The chemical problem at this site on phosphoribosylglycinamide formyltransferase 1, from Alphaproteobacteria, is a mixed surface. Nonpolar side chains on strands and loops lie beside polar groups and exposed backbone, so a binder has to cover the greasy parts without leaving buried polar atoms unpaired. The starting point is a helical minibinder of 81 residues.

Target: MRKIGFLLSAGGSACFQGLNLAQLKKEEVAIIVDREGGAADGARNLGIDLHYANGMTRSELSQSVLDIARENEIDCLVMLFSRLVGKPLLGNMPVLNIHPSLLPSFPGLDGVAPAAEAQMPFQGATLHLADDGMDTGPVLAQAVSAIHGTSDIGARQSVAFALKSALVALAIDWWRERVDFSAPLNDLRRGLPVPLAYNSFVSHGFFDRGLEGRSADLLEKKFLALSR

Starting binder: GDDEVEAYLRQMFVVIRLLVRAIRRLDDPERRERLFRRVFAHYLDQFDRHFRRHGYVHHYRRALRRFLRFFSEARKEVFRR

Predicted complex (target, then binder):
């Protein structure tokens, strides 16, 4: 049975929220971590296949992840991960990344704190193909929400969590629809089954009230419909 | 080179179109104007830093004209209705 894999280094809550939004069967999911923590605990609690990647270097880690993917029928990887990957993983299977900013703005290890420091009136997240650089691969989708009123870093982090969760669900929907993430970029983008992939589709009370309503409901319905 | 500048502009324009759609969904036209101005200021600053950092001196004026034209069209879209 084919699986989608999630490479996680934090608590993994956006991944698990996204799995819930997409209503993905646990038999279709594998979690890969490089350490104990909330992501590993969450996988065990939900009965999701859990694997541990090893490696002190970028290359060693990447080989470990690739071996796990091959041994477990994982044909697409989504990262919410704080370490870089590279060859041999890149080039031998599709790898997507989710970064909590509107790339190319605020690349790097943390996209939320720099956006807060810049007092950006929006919080965003980006789903992109991973490449050899940090946050430099081709963008496939972005989600955005306005920051309203007096927002602090905690409130912005809550919005970023919701946006990342929505992008996890979108990646799952694309995987379920058999999107070929290894296709040439122009063909890949033309073939994406959700034509609103660049629109804001974050639901559930994290939007500015002015962005909520019918459009948010339609986007949520679309994700639920695609997940069936 | 020319390919790197083109790729950067295309990716930036995709992001700005997303923000314009988000801004356009707001009911309050004063809030739309304020947010649009913040977006413009941010992306102009990012544009200048990117070109300075990468030494794209020969491309700057043409790229800036494309940037300003794009934002002019984006502003029309924000306030179309």
């Amino acid at each position: 049975m084919r699986k989608i894999g999630f490479l996680l280094s934090a608590g993994g809550s956006a991944c698990f929220q996204g799995l819930n939004l997409a209503q993905l069967k646990k038999e279709e999911v594998a979690i890969i971590v490089d350490r104990e923590g909330g992501a590993a605990d969450g996988a065990r609690n939900l009965g999701i296949d859990l694997h541990y990647a090893n490696g002190m270097t970028r290359s060693e880690l990447s080989q470990s992840v690739l071996d796990i993917a091959r041994e477990n029928e994982i044909d697409c990887l989504v990262m919410l991960f704080s370490r870089l990957v590279g060859k041999p993983l890149l080039g031998n299977m599709p790898v997507l990344n989710i970064h909590p900013s509107l790339l190319p703005s605020f690349p790097g290890l943390d996209g939320v704190a720099p956006a807060a420091e810049a007092q950006m009136p929006f919080q965003g997240a980006t789903l992109h193909l991973a490449d050899d650089g940090m946050d430099t691969g081709p963008v496939l989708a972005q989600a955005v929400s306005a920051i309203h009123g007096t927002s602090d870093i905690g409130a912005r982090q809550s919005v970023a969590f919701a946006l990342k969760s929505a992008l996890v669900a979108l990646a799952i929907d694309w995987w379920r629809e058999r999107v070929d993430f290894s296709a040439p970029l122009n063909d890949l983008r033309r073939g994406l089954p959700v034509p609103l992939a660049y629109n804001s589709f974050v639901s559930h009370g994290f939007f500015d009230r002015g962005l909520e309503g019918r459009s948010a409901d339609l986007l949520e319905k679309k994700f639920l419909a695609l997940s069936r | 080179g020319d390919d790197e500048v083109e790729a950067y502009l295309r990716q930036m324009f995709v992001v700005i179109r997303l923000l314009v759609r988000a801004i356009r969904r707001l009911d309050d036209p004063e809030r739309r104007e304020r947010l649009f101005r913040r977006v413009f200021a941010h992306y102009l600053d990012q544009f200048d830093r990117h070109f300075r950092r990468h030494g794209y001196v020969h491309h700057y004026r043409r790229a800036l004209r494309r940037f300003l034209r794009f934002f002019s069209e984006a502003r029309k879209e924000v306030f179309r209705r």

All structures and outcomes here are computed predictions, and none comes from an experiment. Each round makes substitutions in the template, meaning the best binder so far.

## Round 1

R21S/R25N/Q46V is predicted to give a poorer binder than the template. On helix 1, R21 hydrogen bonds to target N199, while R25 has no stable partner. On helix 2, Q46 hydrogen bonds to target S105, which a valine side chain cannot do. Lost polar contacts are a plausible cause, but the variant cannot be placed reliably.

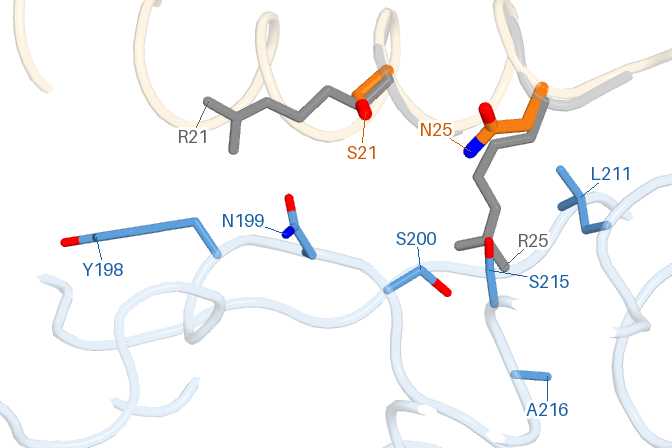
R25N and R21S overlaid on the earlier pose near target N199, S200 and L211, with old side chains gray, new ones orange and target residues blue. Here and below, any dashes link polar atoms that lie close in one sampled model; the text goes by what most predictions agree on, which may be fewer bonds.

## Round 2

Predicted binding after V15Y/L35I is worse than the template's. V15 on helix 1 rests against target L102, and L35 on helix 2 against target P121. Tyrosine adds bulk and isoleucine branches close to the backbone. Either could spoil the fit, though there is no dependable pose to check.

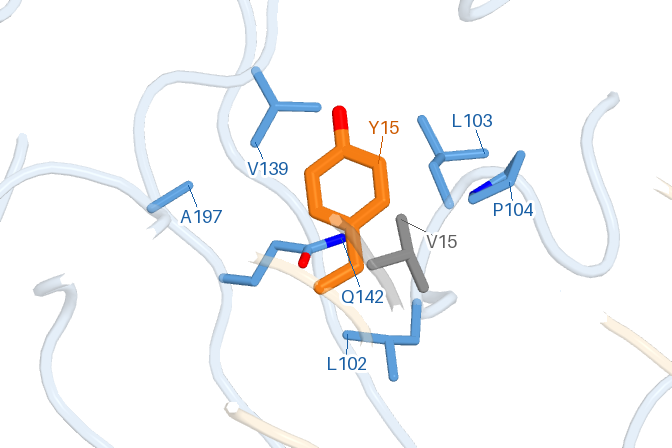
V15Y near target L102, P104, V139 and Q142.

## Round 3

The computed effect of L19F/R21H on binding is negative. In the template, L19 on helix 1 lies against target L102 and F122. Phenylalanine may crowd that spot, and histidine may not reach target N199 as R21 does. The variant's placement is uncertain, so both ideas are inferences.

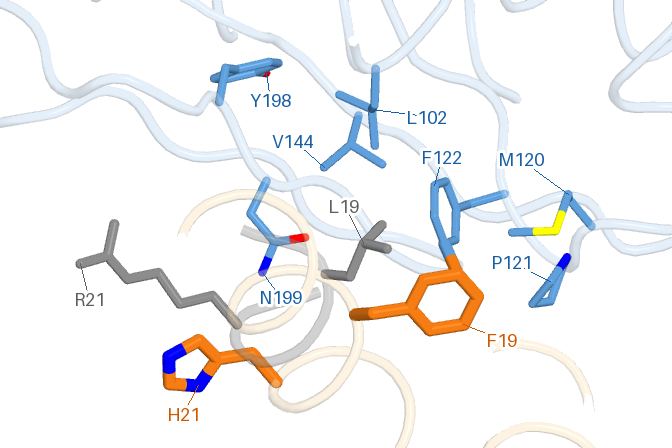
L19F and R21H near target L102, F122 and N199.

## Round 4

For V15R/R25F/R38K, predicted affinity declines. No clear binding mode emerges, but V15R would bring a charge up to nonpolar target L102. On helix 2, lysine may also be a poor substitute for R38, which both hydrogen bonds to the backbone of target Q119 and leans on target P121.

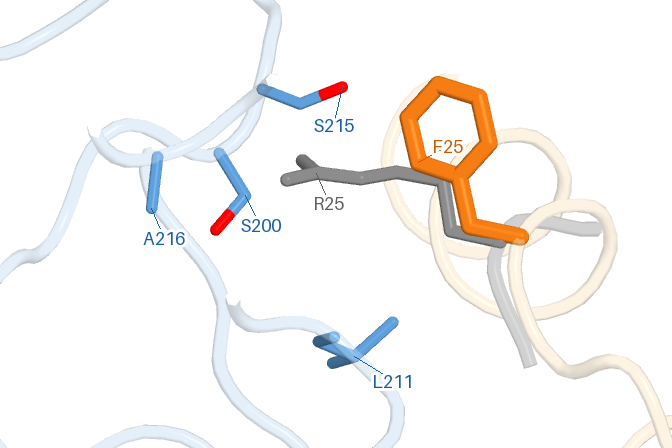
R25F overlaid on the earlier pose near target S200, L211, S215 and A216.

## Round 5

V14N is predicted to give a far better binder, and it becomes the template. V14 on helix 1 only grazes target Q142, and the asparagine has no lasting target contact. The gain belongs to this substitution alone, yet the contacts do not explain it.

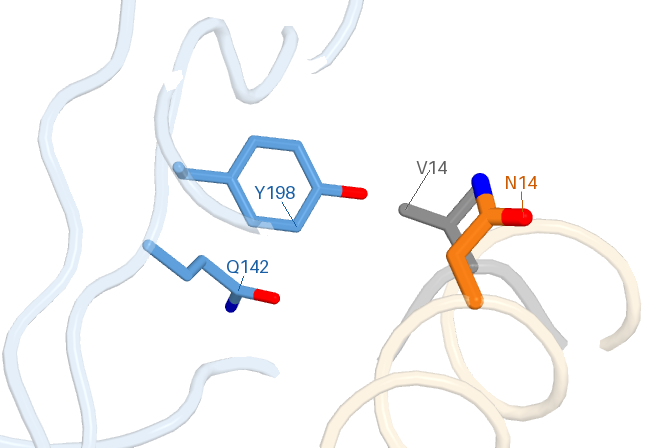
V14N near target Q142 and Y198.

## Round 6

Modelled binding after L18F/R21L/I23V is far worse than that of the new template. All three positions are on helix 1, where L18 touches target Q142, V144 and N199, R21 touches target N199, and I23 touches target F122. The replacements are all nonpolar, yet no convincing complex results, suggesting that hydrophobicity alone is insufficient.

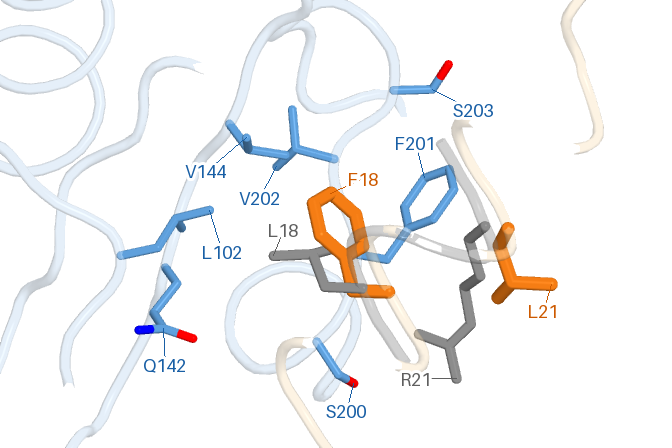
L18F and R21L near target L102, Q142 and V144.

## Round 7

The predicted effect of L19Y/L35M/R38L is strongly negative. Tyrosine would push a ring and hydroxyl toward target L102 and F122. The other two substitutions alter the cover over target P121 and remove the arginine that bonds to the target's Q119 backbone. The pose is unresolved, and the blame cannot be divided.

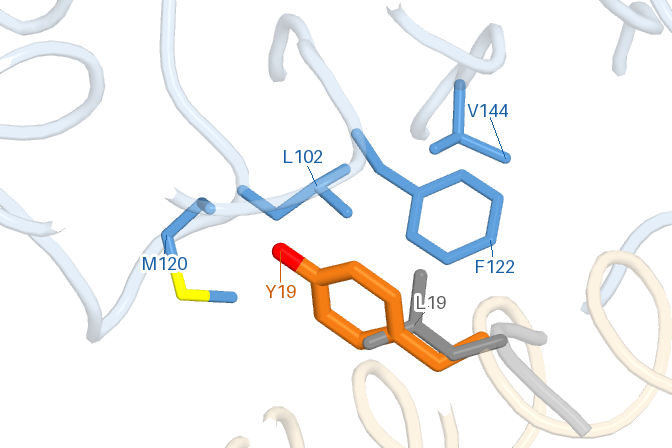
L19Y near target L102, M120, F122 and V144.

## Round 8

For Q11L, computed affinity declines. Q11 on helix 1 touches target V139 and hydrogen bonds to target Q142 and the L103 backbone. Leucine keeps the V139 contact and adds target P104, but its side chain cannot form those bonds. The extra packing apparently fails to repay their loss.

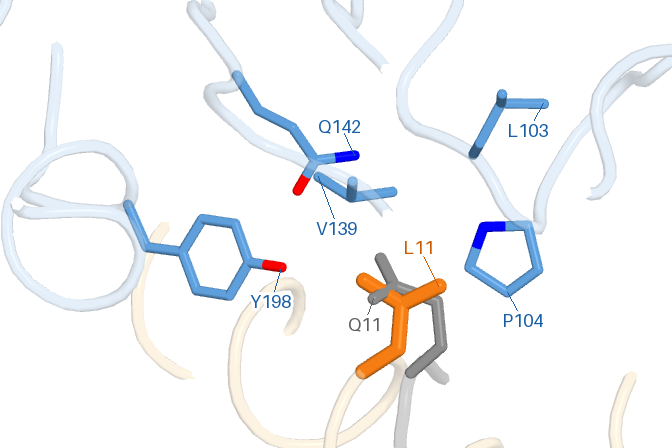
Q11L near target L103, P104, V139 and Q142.

## Round 9

R25Q/R38E is expected to give a poorer binder than the template. R25 gives up only a glancing contact with target S203. E38 still meets target P121 but loses the bond to the Q119 backbone, probably because a carboxylate cannot donate to a carbonyl. Elsewhere, binder A22 leaves target F122, and binder Y43 trades its bond to target S105 for contact with M120.

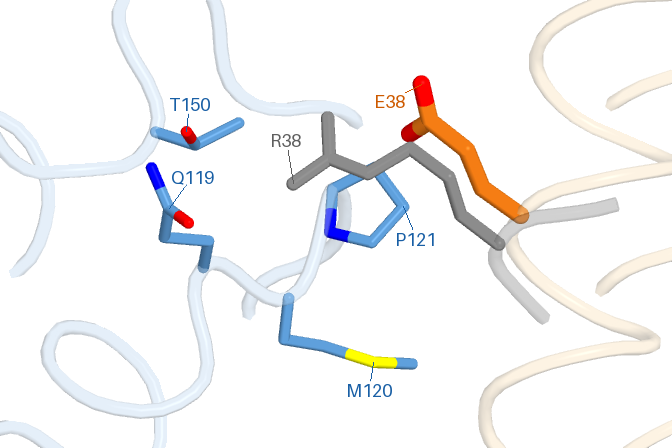
R38E near target Q119, M120 and P121.

## Round 10

Predicted binding after L18M/R31L/V39A is worse than the template's. M18 keeps target Q142 and V144 and exchanges N199 for L102 and A143. On helix 2, L31 touches target H148 without the hydrogen bond R31 makes, and A39 scarcely reaches target F122, which V39 covers. These losses, along with lost packing at binder Y8 and L19, may outweigh anything methionine adds.

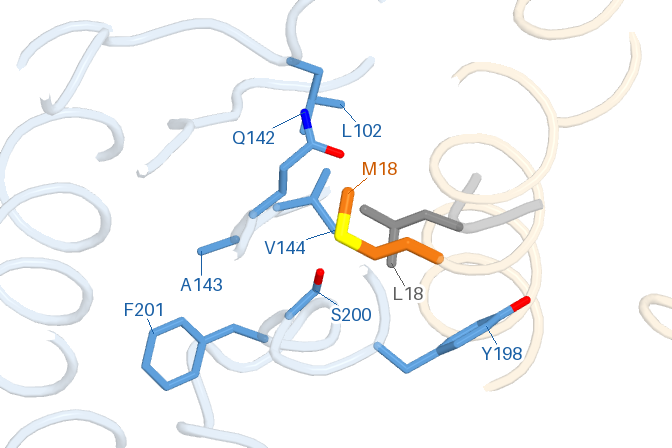
L18M near target L102, Q142, A143 and V144.

## Round 11

The modelled effect of L18I/L19Y/R25Q is strongly negative. The neighboring leucines normally cover target V144, L102 and F122, whereas R25 is peripheral. Reshaping that pair seems the likelier cause, although the variant has no trustworthy pose.

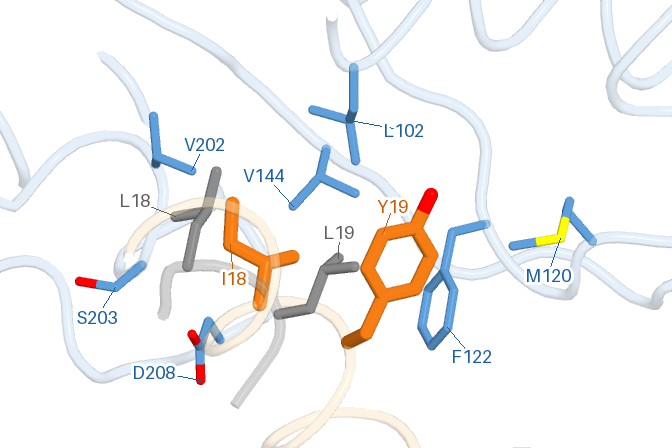
L18I and L19Y near target L102, F122 and V144.

## Round 12

For L19Y/L35T/Q46H, predicted affinity declines sharply, and the binder's placement is again unclear. Threonine may cover target P121 less well, and histidine may miss the bond to target S105. Tyrosine facing target L102 and F122 now features in three large losses, making it a suspect, though it always comes with other substitutions.

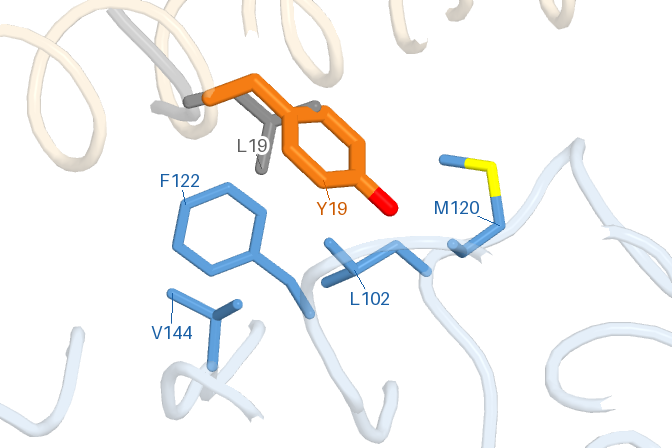
L19Y beside target L102, M120 and F122.

## Round 13

A22I is predicted to give a better binder and is carried forward. A22 on helix 1 touches target F122, and the larger isoleucine also reaches target V144. Added nonpolar contact may help, but the whole binder shifts too: L18 leaves target Q142 and N199, and L19 leaves target L102.

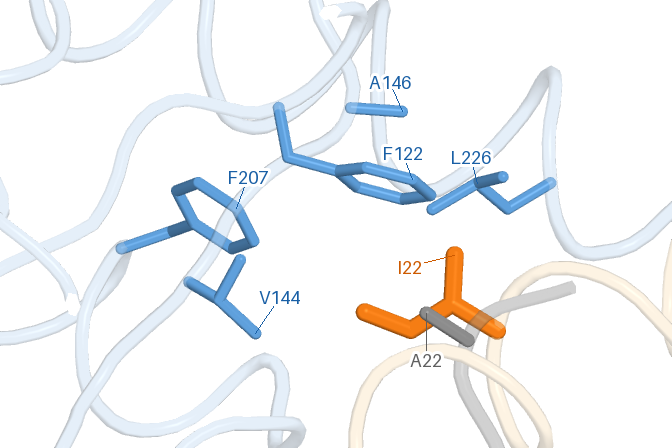
A22I near target F122, V144 and A146.

## Round 14

Computed binding after L19A is far worse than the template's. Alanine still touches target F122, but the binder moves. Despite some new contacts, its I23 loses target F122, I22 loses target V144, and Q11 loses target V139. Since the aromatic variants also fare poorly, leucine's size may be what seats this helix.

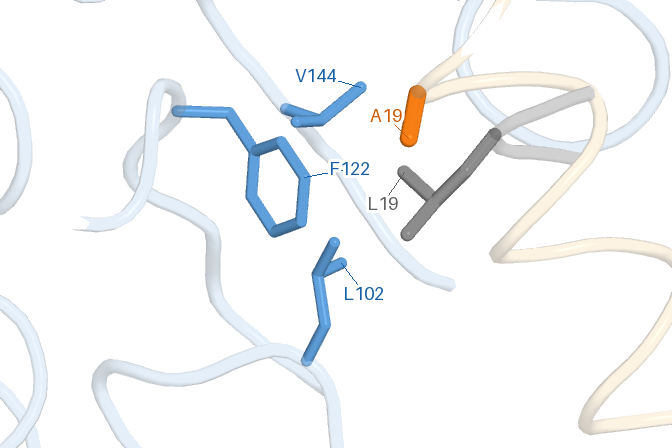
L19A near target L102, F122 and V144.

## Round 15

The predicted effect of I22N/Y43G is strongly negative. Asparagine replaces a nonpolar contact with target F122 and V144. Y43 only brushes target L102 and S105, but glycine could destabilize helix 2. No reliable complex is available to separate these possibilities.

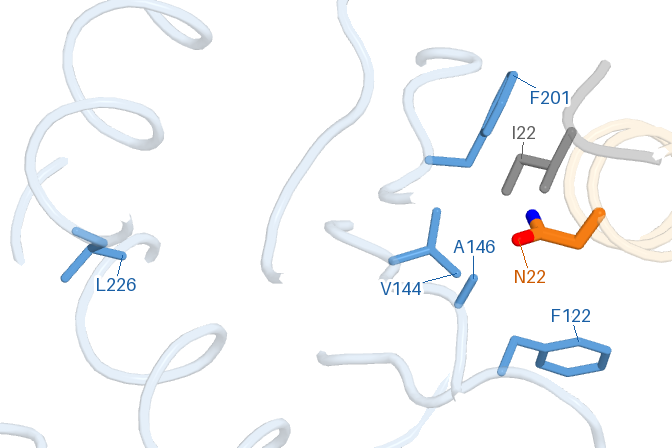
I22N near target F122, V144 and A146.

## Round 16

For I22E/L35A, predicted affinity improves, making this the template. E22 still contacts target F122 and V144, presumably through its methylene groups, so polarity at position 22 is not ruled out. A35 keeps target P121. As the binder shifts, L19 regains target L102 and V39 gains target P121, while R38 and Q46 lose their bonds to the target backbone. Better seating may explain the gain, but neither substitution is isolated.

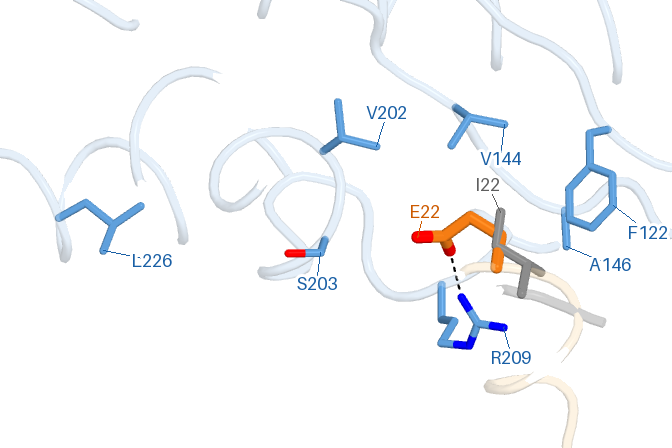
I22E near target F122, V144 and R209.

## Round 17

M12L/R17Y/E22A is predicted to give a better binder than the template and is kept. On helix 1, M12 and R17 have no persistent target contacts, whereas L12 skims target P104 and Y17 lies against target L219. A22 retains target F122 but gives up V144. In the shifted pose, binder R31 and R38 bond to the backbones of target I147 and A118, respectively. A broader interface may be the reason, with credit going to the set.

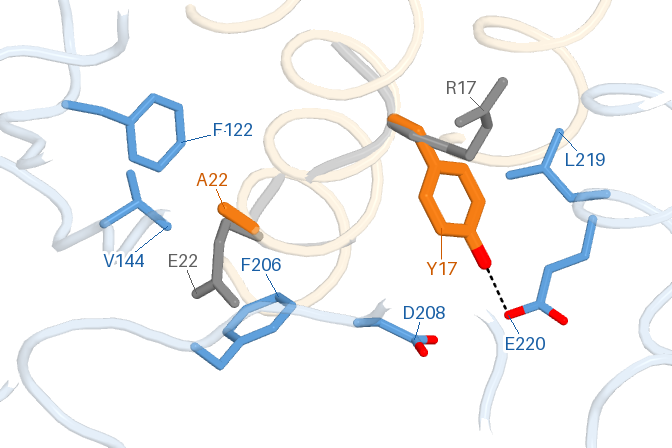
E22A and R17Y near target F122, V144 and L219, with the old binder overlaid on the new pose.

## What the predictions favor

The best design is the round 17 variant, predicted to bind far better than the start. It carries M12L/V14N/R17Y/L35A, with position 22 back at alanine.

Final binder: GDDEVEAYLRQLFNVIYLLVRAIRRLDDPERRERAFRRVFAHYLDQFDRHFRRHGYVHHYRRALRRFLRFFSEARKEVFRR

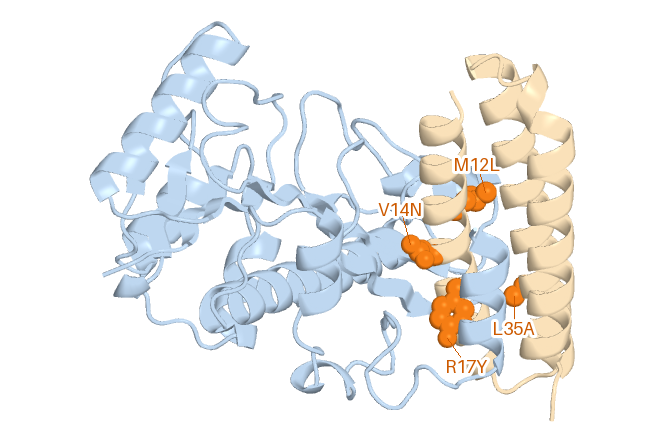
The final complex, with the target pale blue, the binder pale orange and side chains that differ from the start as orange spheres.

The predictions favor an aliphatic center: binder V15, L18, L19, I23 and V39 over target L102, P121, F122 and V144. Leucine at 19 has the most direct support. Position 22 is more permissive, with alanine, isoleucine and glutamate each appearing in an improved design, and alanine can suffice at 35. Asparagine is strongly preferred to valine at 14, for reasons the contacts leave open.

Around that center, the models favor hydrogen bonding side chains: binder R31 and R38 toward the target backbone, and H42, Y43 and Q46 toward target S105. Glutamine also beats leucine at 11. On the target helix, binder F13 and Y17 meet F223 and L219, while F70 and E73 on binder helix 3 add nonpolar packing and a salt bridge to target K222, though none is tested alone.

The predictions argue against shrinking L19 and, less directly, against aromatic replacements at 15, 18 or 19, a charge at 15, glycine at 43, and removing hydrogen bond donors from the rim.